# A nanobody against a bacterial DUF305 protein

How does a binder grip a surface where greasy methionines and leucines lie among charged side chains and loop backbone? It must cover the nonpolar parts without depriving polar groups of partners. That is the problem this bacterial DUF305 domain-containing protein sets a nanobody.

Target: MNTRIAPILTLALAMSAIGSAQAQTAQTQPATDCSANALHAIVEQGNMMAADQKTSGDVDHDAMMMMAAHNKAASDLAEFEMRCGKSQKAKDAAKQAYDSNREQMTMLQKLLETGP

Starting nanobody, the first lead: QVQLVESGGGSVQAGGSLRLSCAASGYTNGILQWAWFRQAPGKGDERVAVIYAGNGNTNYADSVKGRFTISQDNAKNTVYLQMNSLKPEDTALYYCASITLIDGGSFQENWGQGTQVTVSS

Folding the sequences together gives this model.
Amino acid sequence: MNTRIAPILTLALAMSAIGSAQAQTAQTQPATDCSANALHAIVEQGNMMAADQKTSGDVDHDAMMMMAAHNKAASDLAEFEMRCGKSQKAKDAAKQAYDSNREQMTMLQKLLETGP
Amino acid sequence: QVQLVESGGGSVQAGGSLRLSCAASGYTNGILQWAWFRQAPGKGDERVAVIYAGNGNTNYADSVKGRFTISQDNAKNTVYLQMNSLKPEDTALYYCASITLIDGGSFQENWGQGTQVTVSS
Repeated sequence: MNTRIAPILTLALAMSAIGSAQAQTAQTQPATDCSANALHAIVEQGNMMAADQKTSGDVDHDAMMMMAAHNKAASDLAEFEMRCGKSQKAKDAAKQAYDSNREQMTMLQKLLETGP
Repeated sequence: QVQLVESGGGSVQAGGSLRLSCAASGYTNGILQWAWFRQAPGKGDERVAVIYAGNGNTNYADSVKGRFTISQDNAKNTVYLQMNSLKPEDTALYYCASITLIDGGSFQENWGQGTQVTVSS
């Protein structure tokens, strides 16, 4: 059975006009969720993390923190593809992107812990 | 999961000194840097000092250089701000921040609630 993720009340109101099947959404496990909604949530969280950064007045610091937020989102997308993808070529590309992002995060960590 | 609590604020006459403390509790492994910020009435936030936990290097805003000193005590998970030669324009809410490396290789910013410093003429 194809389980769709829907908000219990609000999305059900928007989706109920044509007898939509009831989705069961108790104790949802996001790590096993391969829906388009789960994919979009990763990007939304990354955008919120970058947007919520306080400006320190140090452009090097601020840019590195925003880069780190975007790198986190890119790593989560790569993990999503490795878990949920159907194409082995795409999964292999995601693994390479994941490994490259970890190298970038290590570099950013050193700059954040020692200064630019 | 890191909680930051400031102390040491108060009122002092111009020319005086105060020492602020910020203690971290919870998950304190992987702190990459500490900073002190201040927010004066009607102004935005200003980072006045930063200390990099990896090498102990420091940097200061021009407005406080030579008067303020940031330091850390890793055994106590505490950062300090020694404020000397205080001026009325140093009046602000002072709060600490830290950047922590967390599981999964990402960074988390942590913020304290702040402690008020008031410098009278």

All structures and binding changes here come from computer prediction, not measurement. Residues are numbered sequentially along each chain, without an antibody numbering scheme.

## Around the target's C-terminal helix

True or false: would L32K, in CDR1, boost affinity? Prediction: false, affinity goes down. Binder Leu32 rests against target Gln109, Leu112 and Glu113, whereas the lysine candidate cannot be placed reliably. Despite the nearby glutamate, this spot seems to prefer a nonpolar side chain.

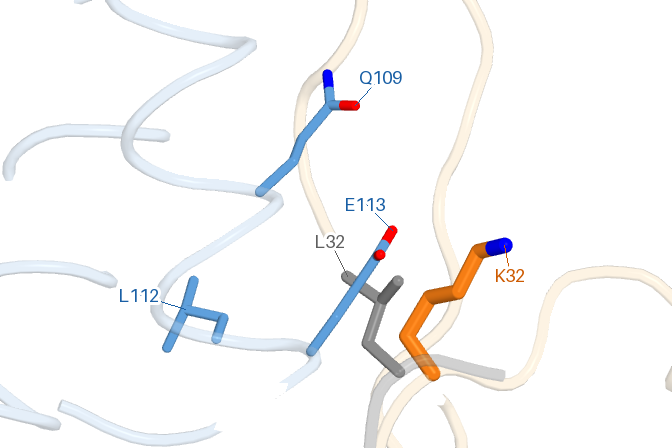
L32K beside target Gln109, Leu112 and Glu113, with the old side chain gray, the new one orange and target residues blue. Dashes in these pictures mark polar contacts in a single prediction; only those that persist from model to model count as bonds in the text.

Do Y52H and G54E, in CDR2, compromise recognition? Prediction: yes, severely. Binder Tyr52 lies along target Glu113, Thr114 and Gly115, and binder Gly54 hydrogen-bonds to Glu113, backbone to backbone. No dependable binding geometry emerges after the edits, and either could be responsible.

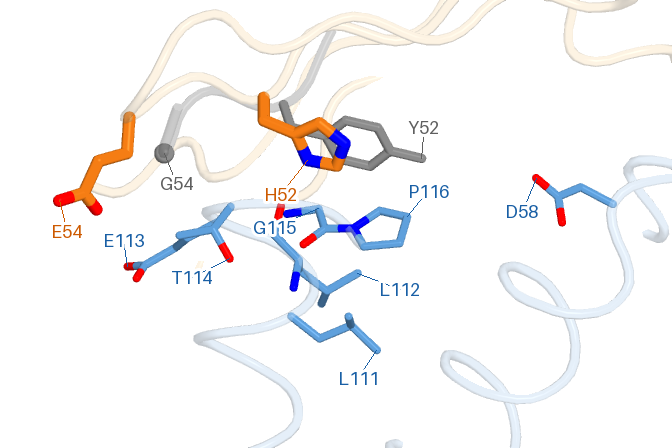
Y52H and G54E near target Leu111 through Pro116.

Would the nanobody bind better or worse after L101S, in CDR3? Prediction: neither, it should be similar. Leucine leans on target Gln109, which serine only grazes, so that contact appears dispensable.

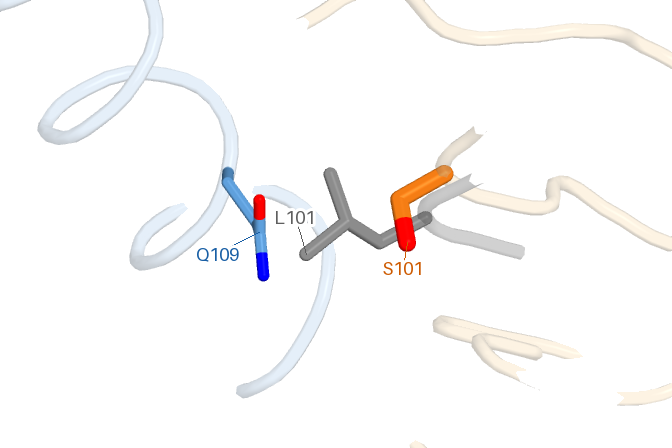
L101S beside target Gln109.

True or false: would G54D alone raise affinity? Prediction: false, affinity falls. The aspartate keeps the backbone bond and adds contact with target Glu113 and Thr114, while binder Tyr95 reaches target Lys54. But it also puts a negative charge beside Glu113, and repulsion plausibly outweighs those additions.

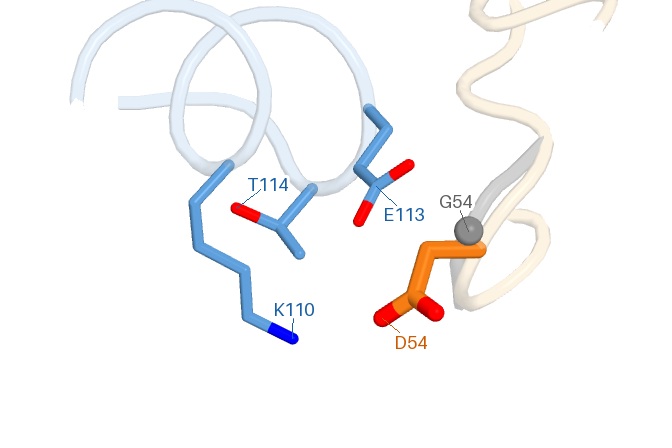
G54D with target Lys110, Glu113 and Thr114.

## The base of CDR3 and the edges of the interface

Do W34M, in CDR1, and E109Q, in CDR3, compromise recognition? Prediction: no, recognition improves, and this candidate becomes the current lead.

Binder position 34 has no lasting target contact either way. Binder Gln109 stays against target Met65 and adds a hydrogen bond to the backbone of target Lys54. Unlike glutamate, its amide can donate such a bond. In the framework, binder Arg47 gains a hydrogen bond to target His61, and Tyr95 meets target Lys54. E109Q offers the readier explanation, but neither edit is tested alone.

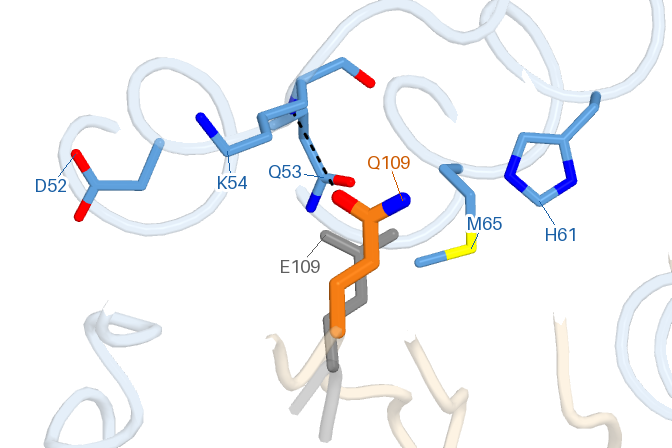
E109Q near target Gln53, Lys54 and Met65, with the old binder laid onto the new pose.

Is binding better or worse after D103A and G105H, in CDR3? Prediction: neither, it stays about level. Binder position 103 only brushes target Lys72 in both forms. Position 105 trades a faint touch on target Met105 for histidine contact with Arg102, apparently too peripheral to matter.

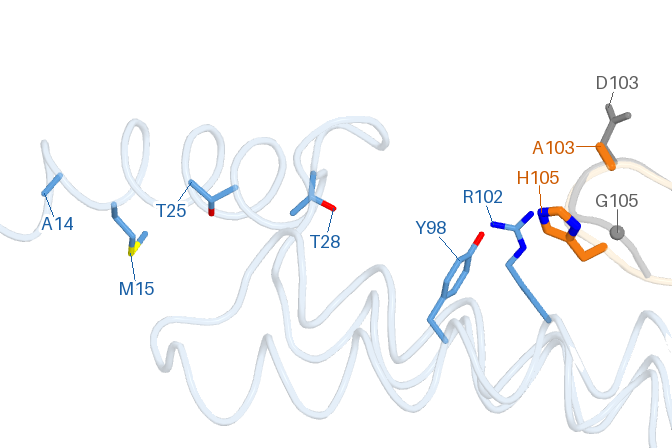
G105H and D103A with target residues including Tyr98 and Arg102.

True or false: would A53S, in CDR2, boost affinity? Prediction: false, affinity stays level. The nanobody settles differently, but serine, like alanine, merely skims target Glu113.

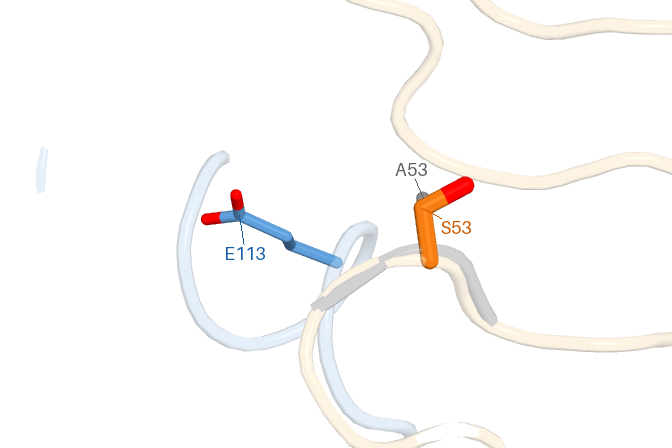
A53S beside target Glu113.

Does combining N57R in CDR2 with D103P, G104D and Q108K in CDR3 compromise recognition? Prediction: no, it improves, and all four edits enter the current lead.

Binder Asn57 hardly reaches target Thr114, while the longer arginine hydrogen-bonds to the backbone of Thr114 and Gly115. Binder Asp104 forms a salt bridge with target Lys72, which glycine only approached. Binder Pro103 and Lys108 make no persistent contact. The new polar pairings plausibly help, though with several edits and a repositioned nanobody, credit cannot be divided.

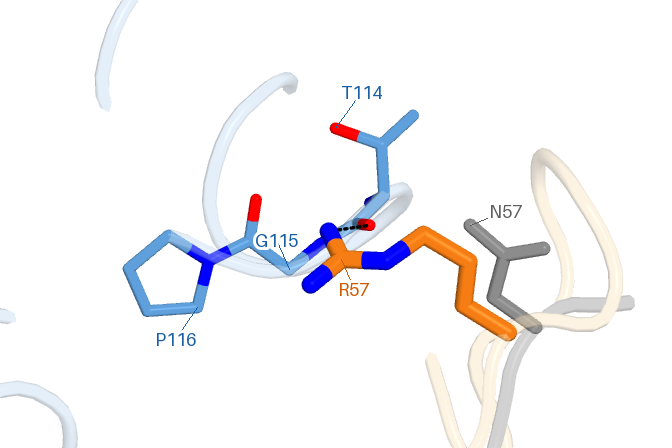
N57R beside target Thr114, Gly115 and Pro116.

## The C-terminal patch and the Lys54 loop

Would binding be better or worse after L32K, Y52M, G54S and G105T? Prediction: much worse. Binder Leu32, Tyr52 and Gly54 all meet target Glu113 and its surroundings, while Gly105 is marginal. With these replaced, no trustworthy complex emerges. L32K is already unfavorable alone, but the others' shares are unknown.

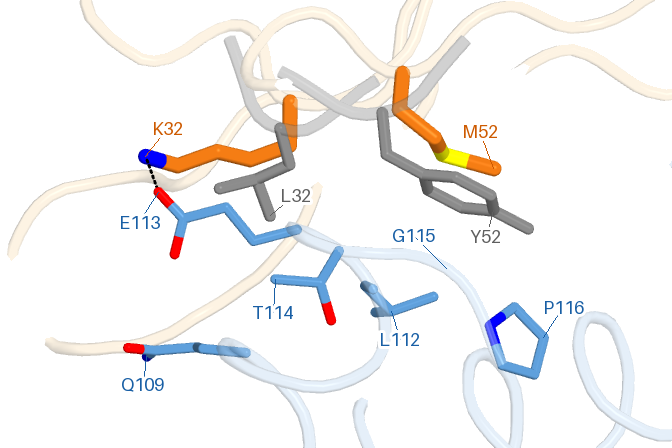
Y52M and L32K near target Gln109 and Leu112 through Pro116.

True or false: would L32F increase affinity? Prediction: false, affinity holds about steady. Phenylalanine covers the same target Gln109, Leu112 and Glu113 as leucine, and elsewhere binder Gln109 picks up target Gln53. Set beside lysine, this suggests that nonpolar character matters more than exact shape. The current lead keeps leucine.

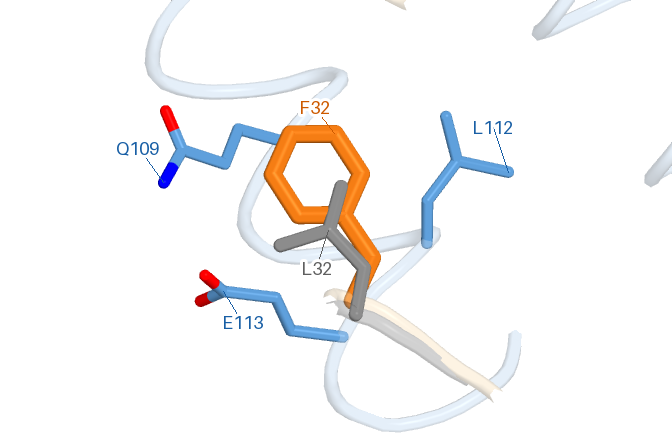
L32F against target Gln109, Leu112 and Glu113.

Does Q109K, in the binder's CDR3, compromise recognition? Prediction: yes, recognition suffers. Lysine hydrogen-bonds to target Gln53 and touches Met65, but glutamine's bond to the target Lys54 backbone disappears, as does the bond from binder Arg47 to target His61. A neutral amide seems to fit this polar network better.

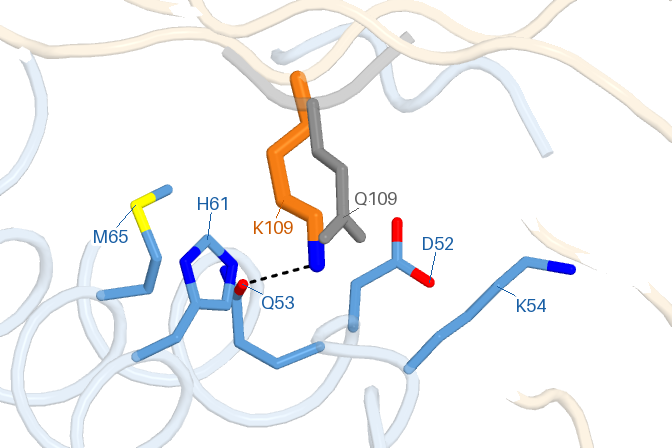
Q109K among target Gln53, Lys54, His61 and Met65.

Better or worse after Y52T, G54R, G105L and Q109N? Prediction: far worse. These edits remove the tyrosine lying along the target's tail, enlarge the glycines, and shorten the side chain reaching target Lys54. The candidate has no reliable placement, so its contacts cannot identify a cause.

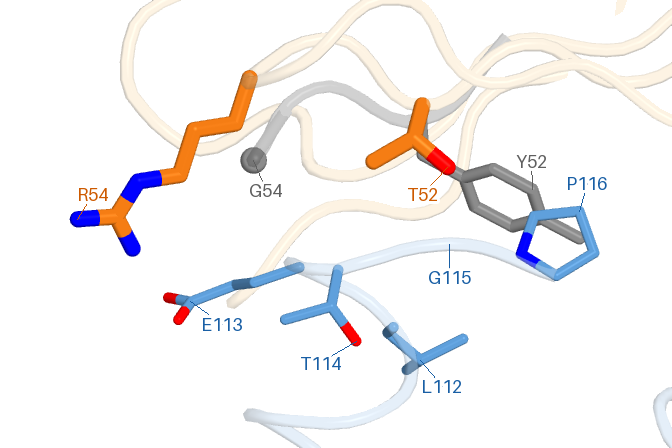
Y52T and G54R near target Leu112 through Pro116.

True or false: would Y52R, G54A, G105S and S106A boost affinity? Prediction: false, affinity drops sharply.

Binder Arg52 still lies along target Glu113 to Gly115, but Ala54 touches Glu113 without glycine's backbone bond. Binder Ser105 remains marginal, and Ala106 keeps serine's contact with target Lys72, against which binder Asp104 no longer nestles. New contacts from binder Ile99 and Gln109 apparently do not compensate. CDR2 may need a precise fit, although these edits cannot be separated.

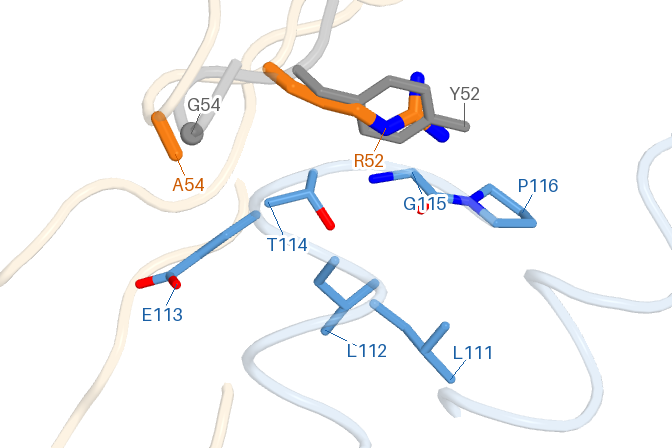
Y52R and G54A along target Leu111 through Pro116.

## CDR3 across the central helices

Do A53S and I99V compromise recognition? Prediction: no, it is essentially unaffected. Binder Ser53 again only skims target Glu113. In CDR3, valine preserves isoleucine's contact with target Met65, so the smaller hydrocarbon seems sufficient.

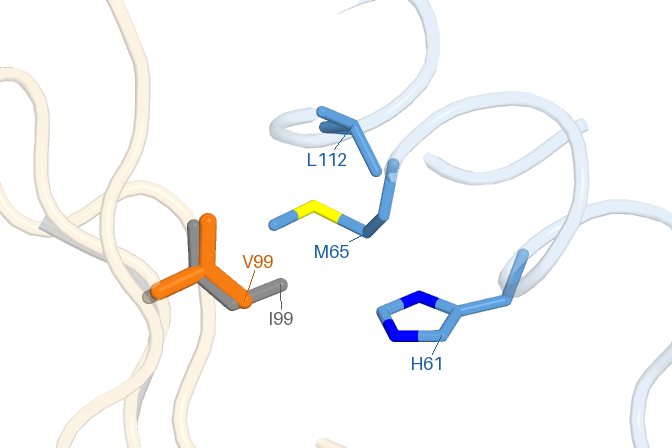
I99V with target His61, Met65 and Leu112.

Would the nanobody bind better or worse after S106Y? Prediction: better, making this the current lead.

Serine contacts only target Lys72. Tyrosine spreads across target Gln45, Gly46, Met49, Ala69 and Lys72 and hydrogen-bonds to the Gly46 backbone. The small glycine and alanine plausibly leave room for a ring. Meanwhile, binder Lys108 meets target Met49, Arg57 bonds to the target Pro116 backbone, and Asp104 trades its snug contact with target Lys72 for a backbone-mediated hydrogen bond.

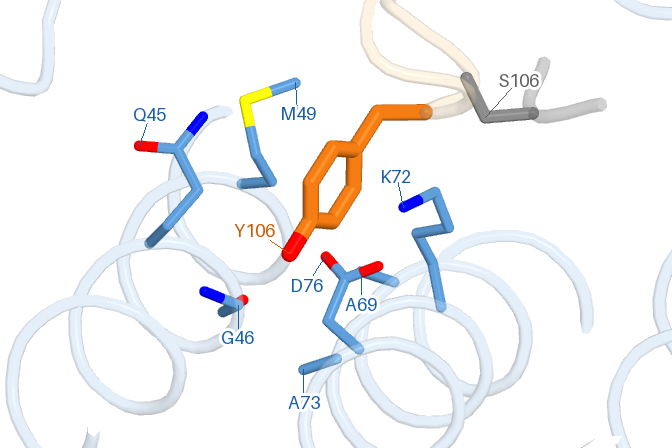
S106Y among target Gln45, Gly46, Met49, Ala69 and Lys72.

True or false: would P103G and K108Q raise affinity? Prediction: false, affinity falls steeply. Binder position 103 has no stable contact either way, but glutamine loses lysine's contact with target Met49. Binder Asp104 loses its hydrogen bond to target Lys72, and Tyr106 loses target Gln45 and the Gly46 bond. Proline's rigidity, lysine's reach or both may hold the loop in place.

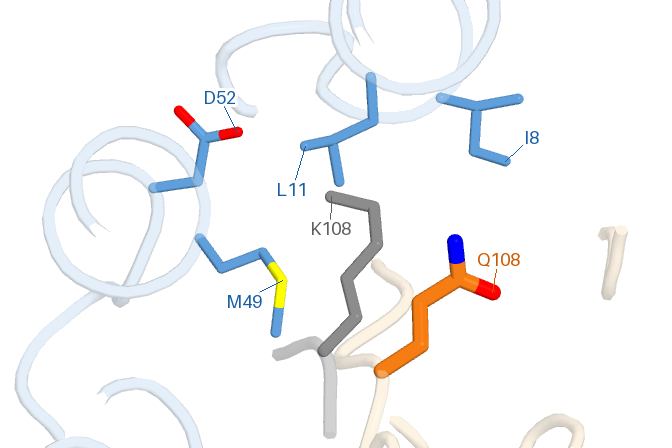
K108Q near target Met49 and Asp52.

Does Y106K compromise recognition? Prediction: yes, heavily. Lysine retains target Met49 and Lys72 but gives up Gln45, Ala69 and Gly46, including the hydrogen bond. Binder Arg47, Asp104 and Phe107 also lose contacts. A flexible chain probably cannot fill the ring's space, and its positive charge may sit poorly beside target Lys72.

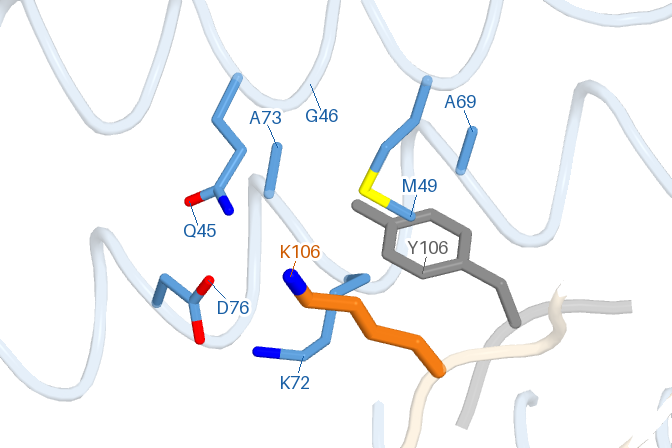
Y106K among target Gln45, Gly46, Met49, Ala69 and Lys72.

## What the target asks of a binder

The best design carries W34M, N57R, D103P, G104D, S106Y, Q108K and E109Q. Its modelled interface is confident, and it is predicted to bind far better than the starting nanobody.

Final nanobody: QVQLVESGGGSVQAGGSLRLSCAASGYTNGILQMAWFRQAPGKGDERVAVIYAGNGRTNYADSVKGRFTISQDNAKNTVYLQMNSLKPEDTALYYCASITLIPDGYFKQNWGQGTQVTVSS

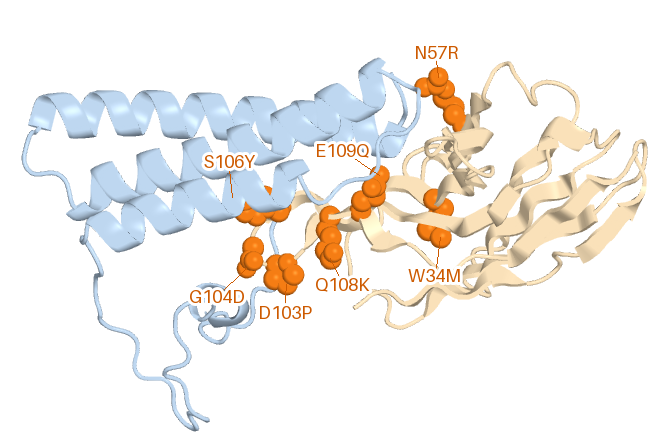
The whole final complex, with the target pale blue, the binder pale orange and side chains that differ from the start as orange spheres.

On the central helices, the predictions favor tyrosine at binder position 106, covering the surface around target Gly46 and Ala69 while making a backbone hydrogen bond. They favor keeping Pro103 and Lys108 together, alongside Asp104 facing target Lys72. Binder Phe107, never edited, spans a largely nonpolar patch including target Met65, Leu108 and Leu112.

At the target's C-terminal end, they favor a nonpolar residue at binder position 32, Tyr52 with Gly54, and Arg57 as a donor to the target backbone. Tyr52 is only ever replaced together with Gly54, so its own contribution remains uncertain. At the target's Lys54 loop, they favor a neutral glutamine at binder position 109, with framework Arg47 pairing with target Asp58 and His61.

Binder positions 53, 99 and 101 tolerate the smaller or similar-sized residues tried. The predictions argue against lysine at binder positions 32, 106 or 109, and against an acid at binder position 54, beside the target's Glu113.